# Changing a nanobody against a Trichosporon asahii protein

A tryptophan in a loop is the landmark of this site on the chromosome organization and biogenesis-related protein of Trichosporon asahii var. asahii. Around it lie a helix, strands and a loop rich in glycine and proline.

Target sequence: MADPSSSGSGPRQLPVNLFTRSDSYAIPQSTYFIPADWRRFQLSELINKVLGHGGDSGVAPVPFDFVVEGEVLRGSLENWVKRHRGDDEETAISIEYMQSVMPPTEAGRWEQEDWVSGISLQRKG

Starting nanobody: EVQLVESGGGLVQPGGSLRLSCAASGFTIDDYAIAWFRQAPGKEREGVSGIYPLFDSPYYADSVKGRFTISSDNAKNTVYLQMNSLRPEDTAVYYCARIPLLGGRLDDPSAVDYWGKGTLVTVSS

Here is the predicted structure of the unmutated complex.
């Protein structure tokens, strides 16, 4: 269960302005209506489908990351709205998308020591 | 050729139930949103329910929440609308509709790029 706090049965669609700085991945700029419980995965799949990536196209899907008004999207859109807008779901949300360029291990390099110290390979009891 | 074929309409008493089906051909429903609209005599066409089948992400108009359930069987390329606790004001021609991803709100007739022919639902004692 990924989104227990979302009203998944409700018809909550958030107004979103999607844009990118990469001309090759651009879609028409407009206000779009996106289900509030969507996360990075659904958004990335949506962008790829609109661009015609995957399937019979011969173009592999591109992994995308999303920045919501300066903050990297880590949960659902409604989680972001609650943290920044309270219950205001009427104001359009600006979301920049971009090709993912940072592998997870590189992003956590400085904190790797906690990961490495927790590696179960070291069975010293 | 794109087709949407509705079925399951008919005459039913108040409090009764009907299940509408929308069989799609010529495209896969996973690539679109599918919505139900209805038009009662003398009224404008209004959104009832919609779904993003790829994500099983439903929408419901306030007037039908708790009574209607939308679902999809992606293997059969078909969307269903289960209508329970029917009332005389639910009497209408119900249309299945296809909406492009990012085409607009699921309750907005202007977002629709293909309409079915409709199926009549009559709720009367």

The starting binder met that tryptophan, target W38, with its CDR2 loop. Residues are numbered sequentially along each chain, not by an antibody scheme. All structures and binding changes came from a prediction model's assessment of each variant, and none was measured. Each design was made from the best so far, called the reference, and compared with it.

## D31→Q/R105→W

Binder D31 in CDR1 formed a salt bridge with target K49, and R105 in CDR3 lay against target F33. With glutamine and tryptophan in their places, predicted binding was much weaker. The binder could not be placed reliably, and either change may have been responsible.

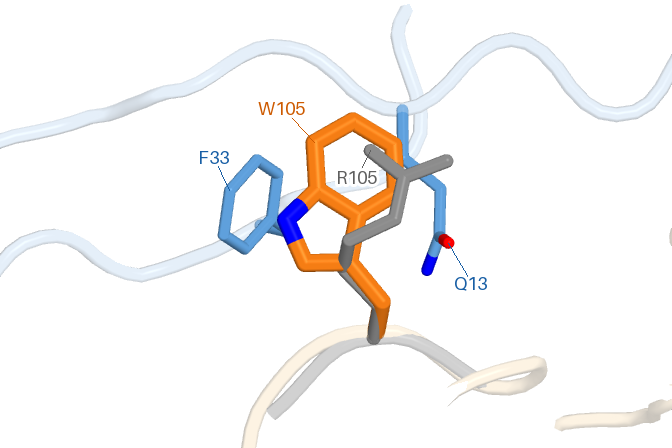
R105→W overlaid on the earlier pose near target Q13 and F33, with the old side chain gray, the new one orange and target residues blue. Here and below, any dashes link polar atoms that lie close in one sampled model; some don't hold up in repeat predictions, and the text doesn't count them.

## I29→F

Phenylalanine replaced I29, a CDR1 residue with no steady target contact. The design scored level with the reference and was not kept. F29 found no lasting partner either, although the pose shifted and binder F55 reached target L46.

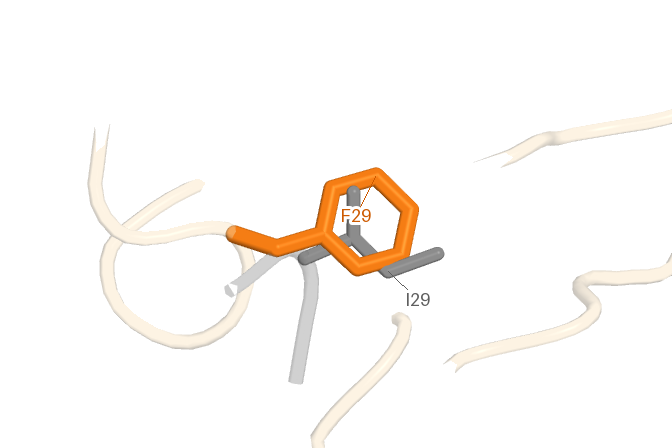
I29→F, with no target residue near enough to draw.

## F55→I/P58→A

In CDR2, F55 rested on target W38, Q42 and E45, while P58 grazed target G8 and G10. The calculation disfavored the change to isoleucine and alanine and gave no dependable pose. Isoleucine's branching near the backbone may have fitted poorly, or losing proline may have loosened the loop.

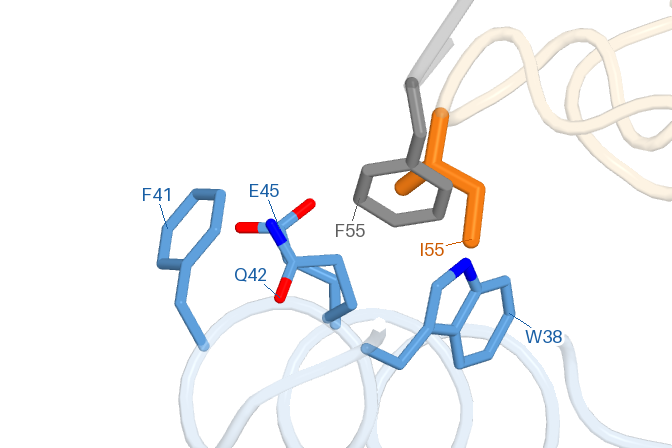
F55→I beside target W38, F41, Q42 and E45.

## Y52→M/L102→P

Binder Y52 in CDR2 touched target P35 and W38, and L102 in CDR3 sat among target L18, Y32, L46 and V50. Methionine and proline together brought a large predicted loss. The pose was uncertain, and both a missing ring and a constrained CDR3 backbone were plausible causes.

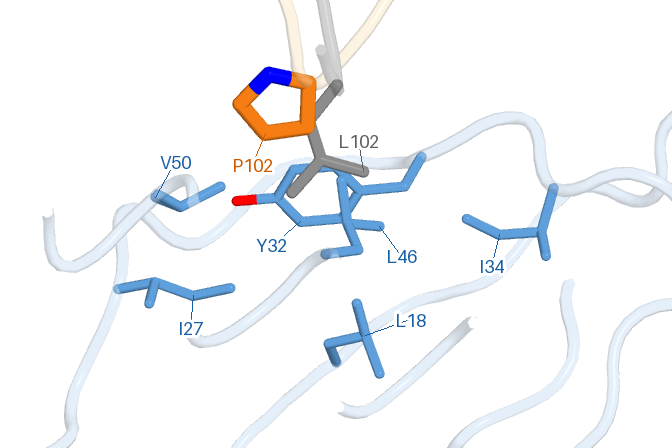
L102→P among target residues including L18, Y32, L46 and V50.

## D30→E

D30 in CDR1, which only brushed target K49, was lengthened to glutamate. Predicted binding was essentially unchanged, and the reference stood. Despite a shift in pose, the longer acid remained at the fringe of K49.

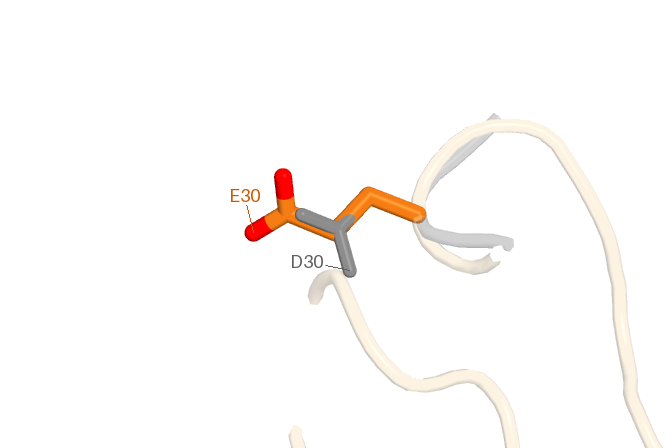
D30→E, with no target residue within drawing distance.

## Y52→R

Arginine replaced the binder tyrosine that lay on target P35 and W38. This design scored far below the reference and had no reliable pose. A flexible, charged side chain probably made a poor partner for those two rings.

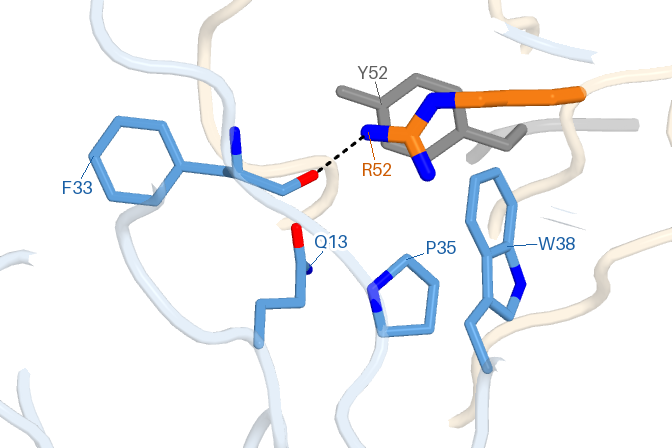
Y52→R near target Q13, F33, P35 and W38.

## Y52→F

The same tyrosine on target P35 and W38 now lost only its hydroxyl. Predicted binding was much stronger, and this design became the reference. F52 kept both contacts while the pose shifted. Binder Y59 reached target G10, G104 made a backbone hydrogen bond to target Q13, and R105 bonded to the backbone of target P11. Removing a polar group from a largely nonpolar spot may have let the loops settle better.

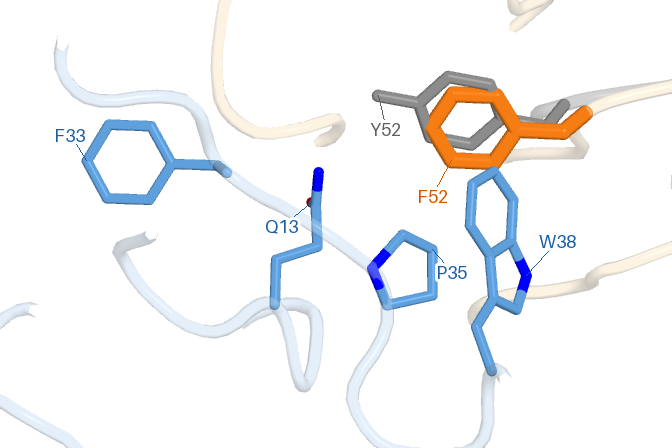
Y52→F near target Q13, F33, P35 and W38.

## G104→L

G104 in CDR3, whose backbone bonded to target Q13, became leucine. The modelled interface deteriorated sharply, leaving no trustworthy pose. The loop may have needed glycine's backbone freedom or lacked room for a side chain.

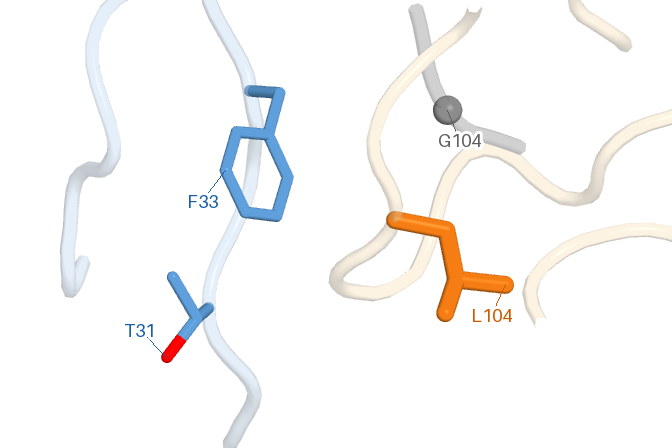
G104→L beside target T31 and F33.

## F52→V

Valine took the place of the binder ring on target P35 and W38. The calculation strongly disfavored it and could not settle on a placement. Being nonpolar was evidently not enough, since valine probably lacked the reach and flat face of phenylalanine.

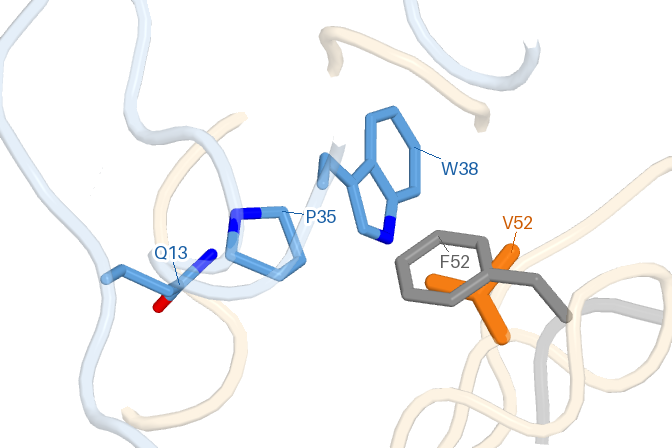
F52→V near target Q13, P35 and W38.

## F55→D

Binder F55, which covered target W38, Q42 and E45, was changed to aspartate. A large predicted loss followed, with no credible pose. The short acid likely gave up packing while bringing a negative charge close to E45.

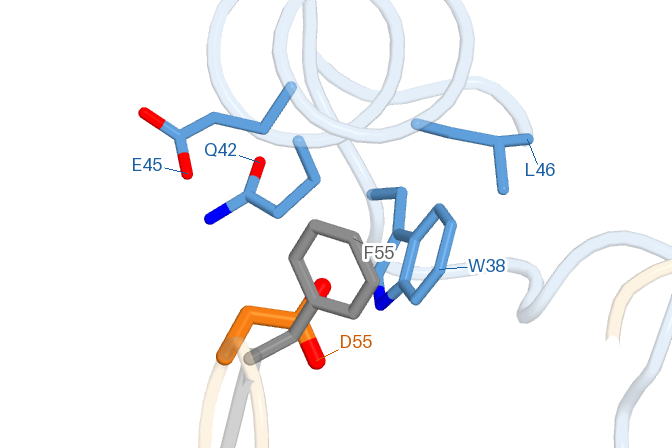
F55→D overlaid on the earlier pose, with target W38, Q42, E45 and L46.

## L101→M/L106→I

In CDR3, L101 touched target L46 and K49, while L106 touched target P11 and made a backbone hydrogen bond to target Q13. The methionine and isoleucine design scored far below the reference. M101 kept only L46, and I106 retained its bond but leaned on Q13 instead of P11. Binder G104 lost its bond to Q13. Thinner packing may have mattered, though neither change was tested alone.

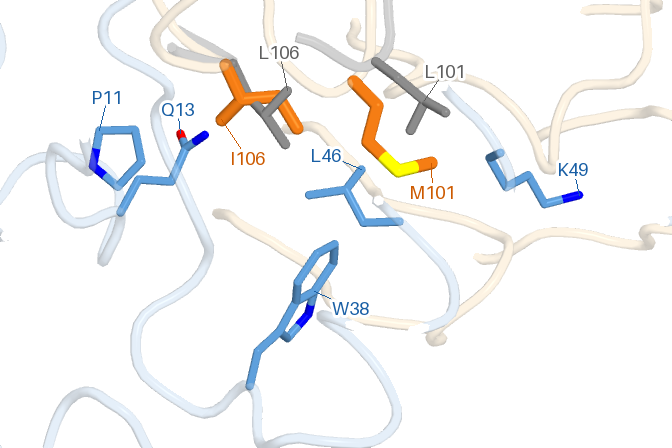
L101→M/L106→I with target P11, Q13, W38, L46 and K49.

## Y59→L

Y59 in CDR2, lying along target G10 and P11, became leucine. The modelled interface improved, and the change was carried forward. L59 packed against target Q13, while binder G104 lost its bond to Q13 and binder L106 left P11. Leucine may have fitted this edge better, but the contacts alone did not explain the gain.

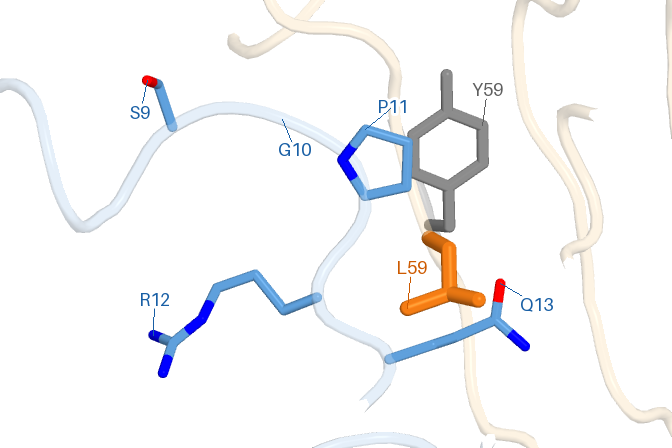
Y59→L along target S9, G10, P11, R12 and Q13.

## S57→L/R105→E

S57 in CDR2 both touched and hydrogen-bonded to target W38. Binder R105 bonded to the target backbone at P11 and Q13 and lay on F33. With leucine and glutamate, predicted binding was far weaker and the pose unresolved. Leucine's side chain cannot hydrogen-bond, and glutamate cannot donate bonds as arginine does, so either could have caused the loss.

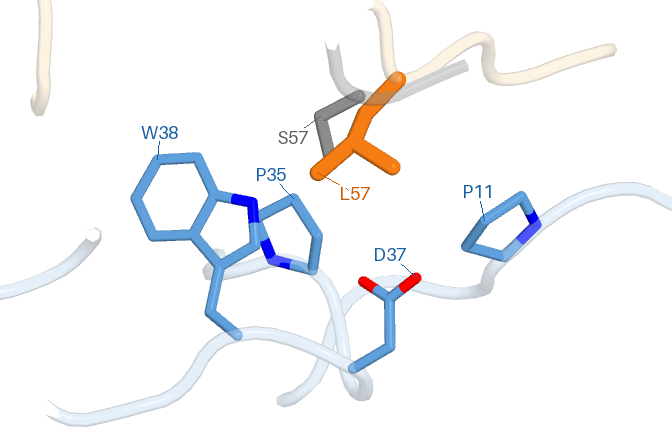
S57→L near target P11, P35, D37 and W38.

## L54→R/L59→Y

L54 in CDR2, which rested on target K49, became arginine, and binder L59, on target Q13, reverted to tyrosine. The pair was strongly disfavored by the calculation. R54 put a positive charge beside K49, and Y59 only skimmed target P11 and Q13. Repulsion probably contributed, but the design also undid the earlier favorable change at 59.

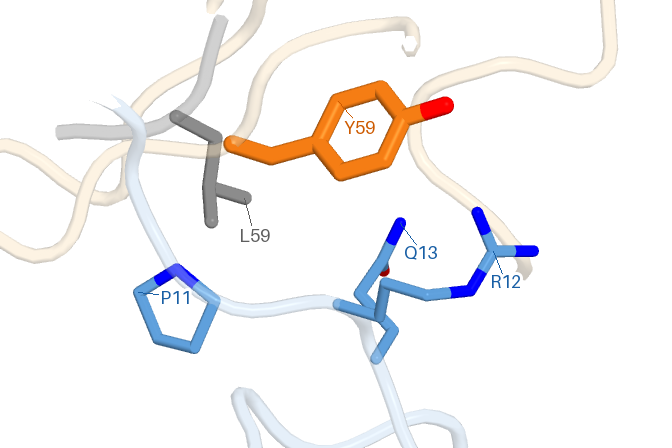
L59→Y beside target P11, R12 and Q13.

## S57→G

Glycine removed the side chain of binder S57, the hydrogen-bond partner of target W38. This alone produced a large predicted loss and an uncertain pose. The hydroxyl likely mattered, although added loop flexibility may also have counted.

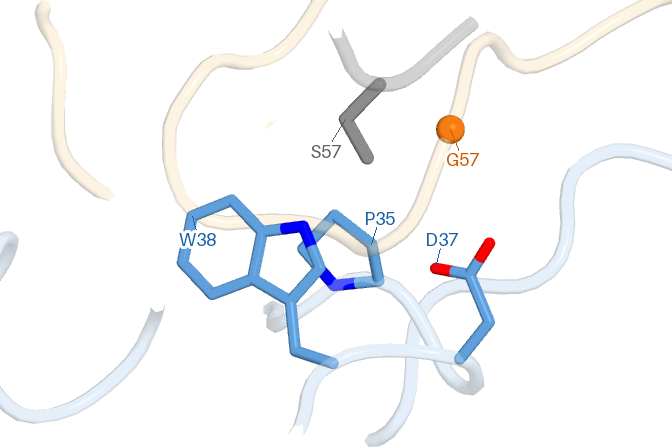
S57→G overlaid on the earlier pose, with target P35, D37 and W38.

## F55→L/L102→D

Binder F55 lay on target W38, Q42, E45 and L46, and binder L102 on target Y32, L46 and V50. With leucine at 55 and aspartate at 102, the design scored far above the reference and replaced it. L55 kept W38, Q42 and E45, while D102 hydrogen-bonded to target S30 and touched S30 and Y32. Binder L54 gained target E45, and L101 lost target K49. The new polar contact may have outweighed the lost nonpolar packing, but the gain could not be assigned to either change.

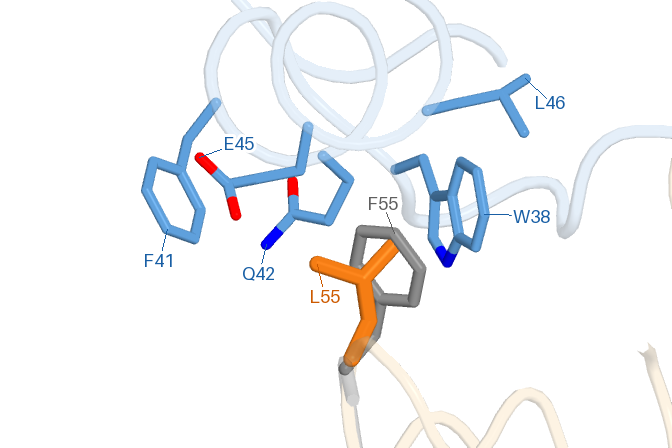
F55→L against target W38, F41, Q42, E45 and L46.

## S57→P

Binder S57, still bonded to target W38, became proline. The modelled interface deteriorated greatly, and no firm placement emerged. Like leucine and glycine, proline lacks a hydroxyl, which again suggested a role for that bond. It may also have distorted the loop.

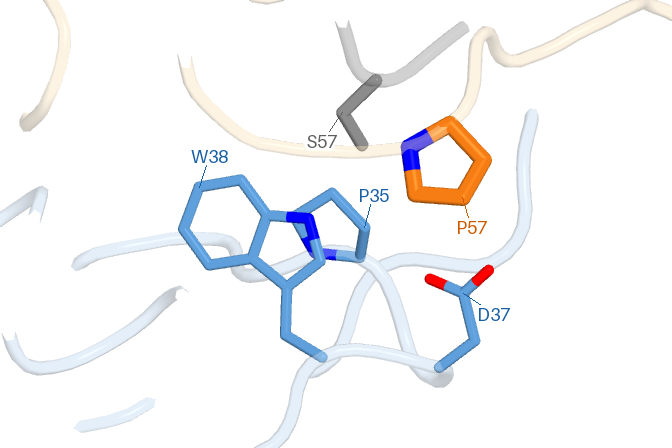
S57→P overlaid on the earlier pose, with target P35, D37 and W38.

## L55→E/R105→N

Binder L55 touched target W38, Q42 and E45, and R105 held target F33 and the backbone of P11 and Q13. Glutamate and asparagine made predicted binding much weaker, with no reliable pose. An acid near E45 may have been repelled, as suspected for aspartate, and asparagine may have been too short to replace arginine.

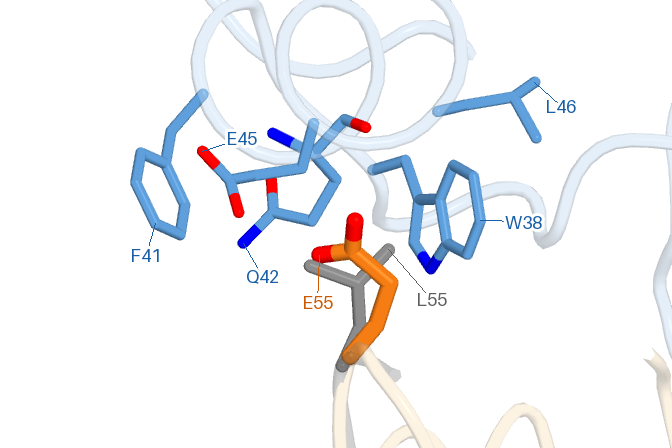
L55→E overlaid on the earlier pose, with target W38, F41, Q42, E45 and L46.

## Y52→F/F55→L/Y59→L/L102→D

The best design carried these four changes. It scored far above the starting nanobody, and its interface was predicted with confidence.

Final nanobody: EVQLVESGGGLVQPGGSLRLSCAASGFTIDDYAIAWFRQAPGKEREGVSGIFPLLDSPLYADSVKGRFTISSDNAKNTVYLQMNSLRPEDTAVYYCARIPLDGGRLDDPSAVDYWGKGTLVTVSS

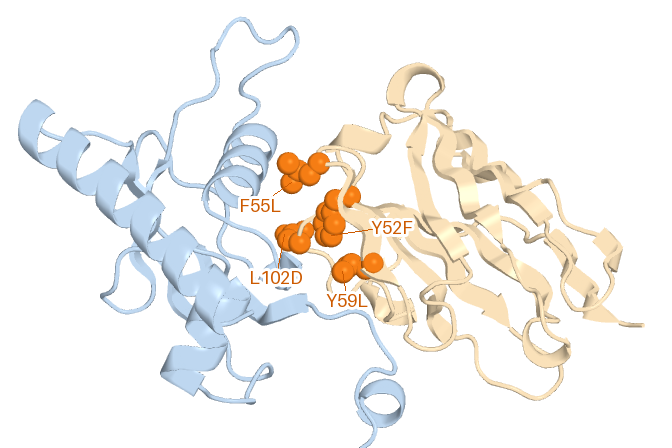
The final complex, with the target pale blue, the binder pale orange and side chains that differ from the start as orange spheres.

The predictions favored a CDR2 fitted around target W38, with phenylalanine at binder position 52, a hydrogen-bonding serine at 57 and a nonpolar residue at 55. Leucines at 54 and 59 extended that surface to the target helix and to Q13, and binder D31 kept its salt bridge with target K49.

In CDR3, the favored design had L101 on target L46, R105 bonded to the target backbone, and the L106 backbone bonded to target Q13. Position 102 accepted an aspartate facing target S30, at least alongside leucine at 55.

Single changes in the calculation argued against arginine or valine at 52, aspartate at 55, glycine or proline at 57, and leucine in place of G104. Paired changes suggested, less firmly, keeping R105 and avoiding a positive charge next to target K49.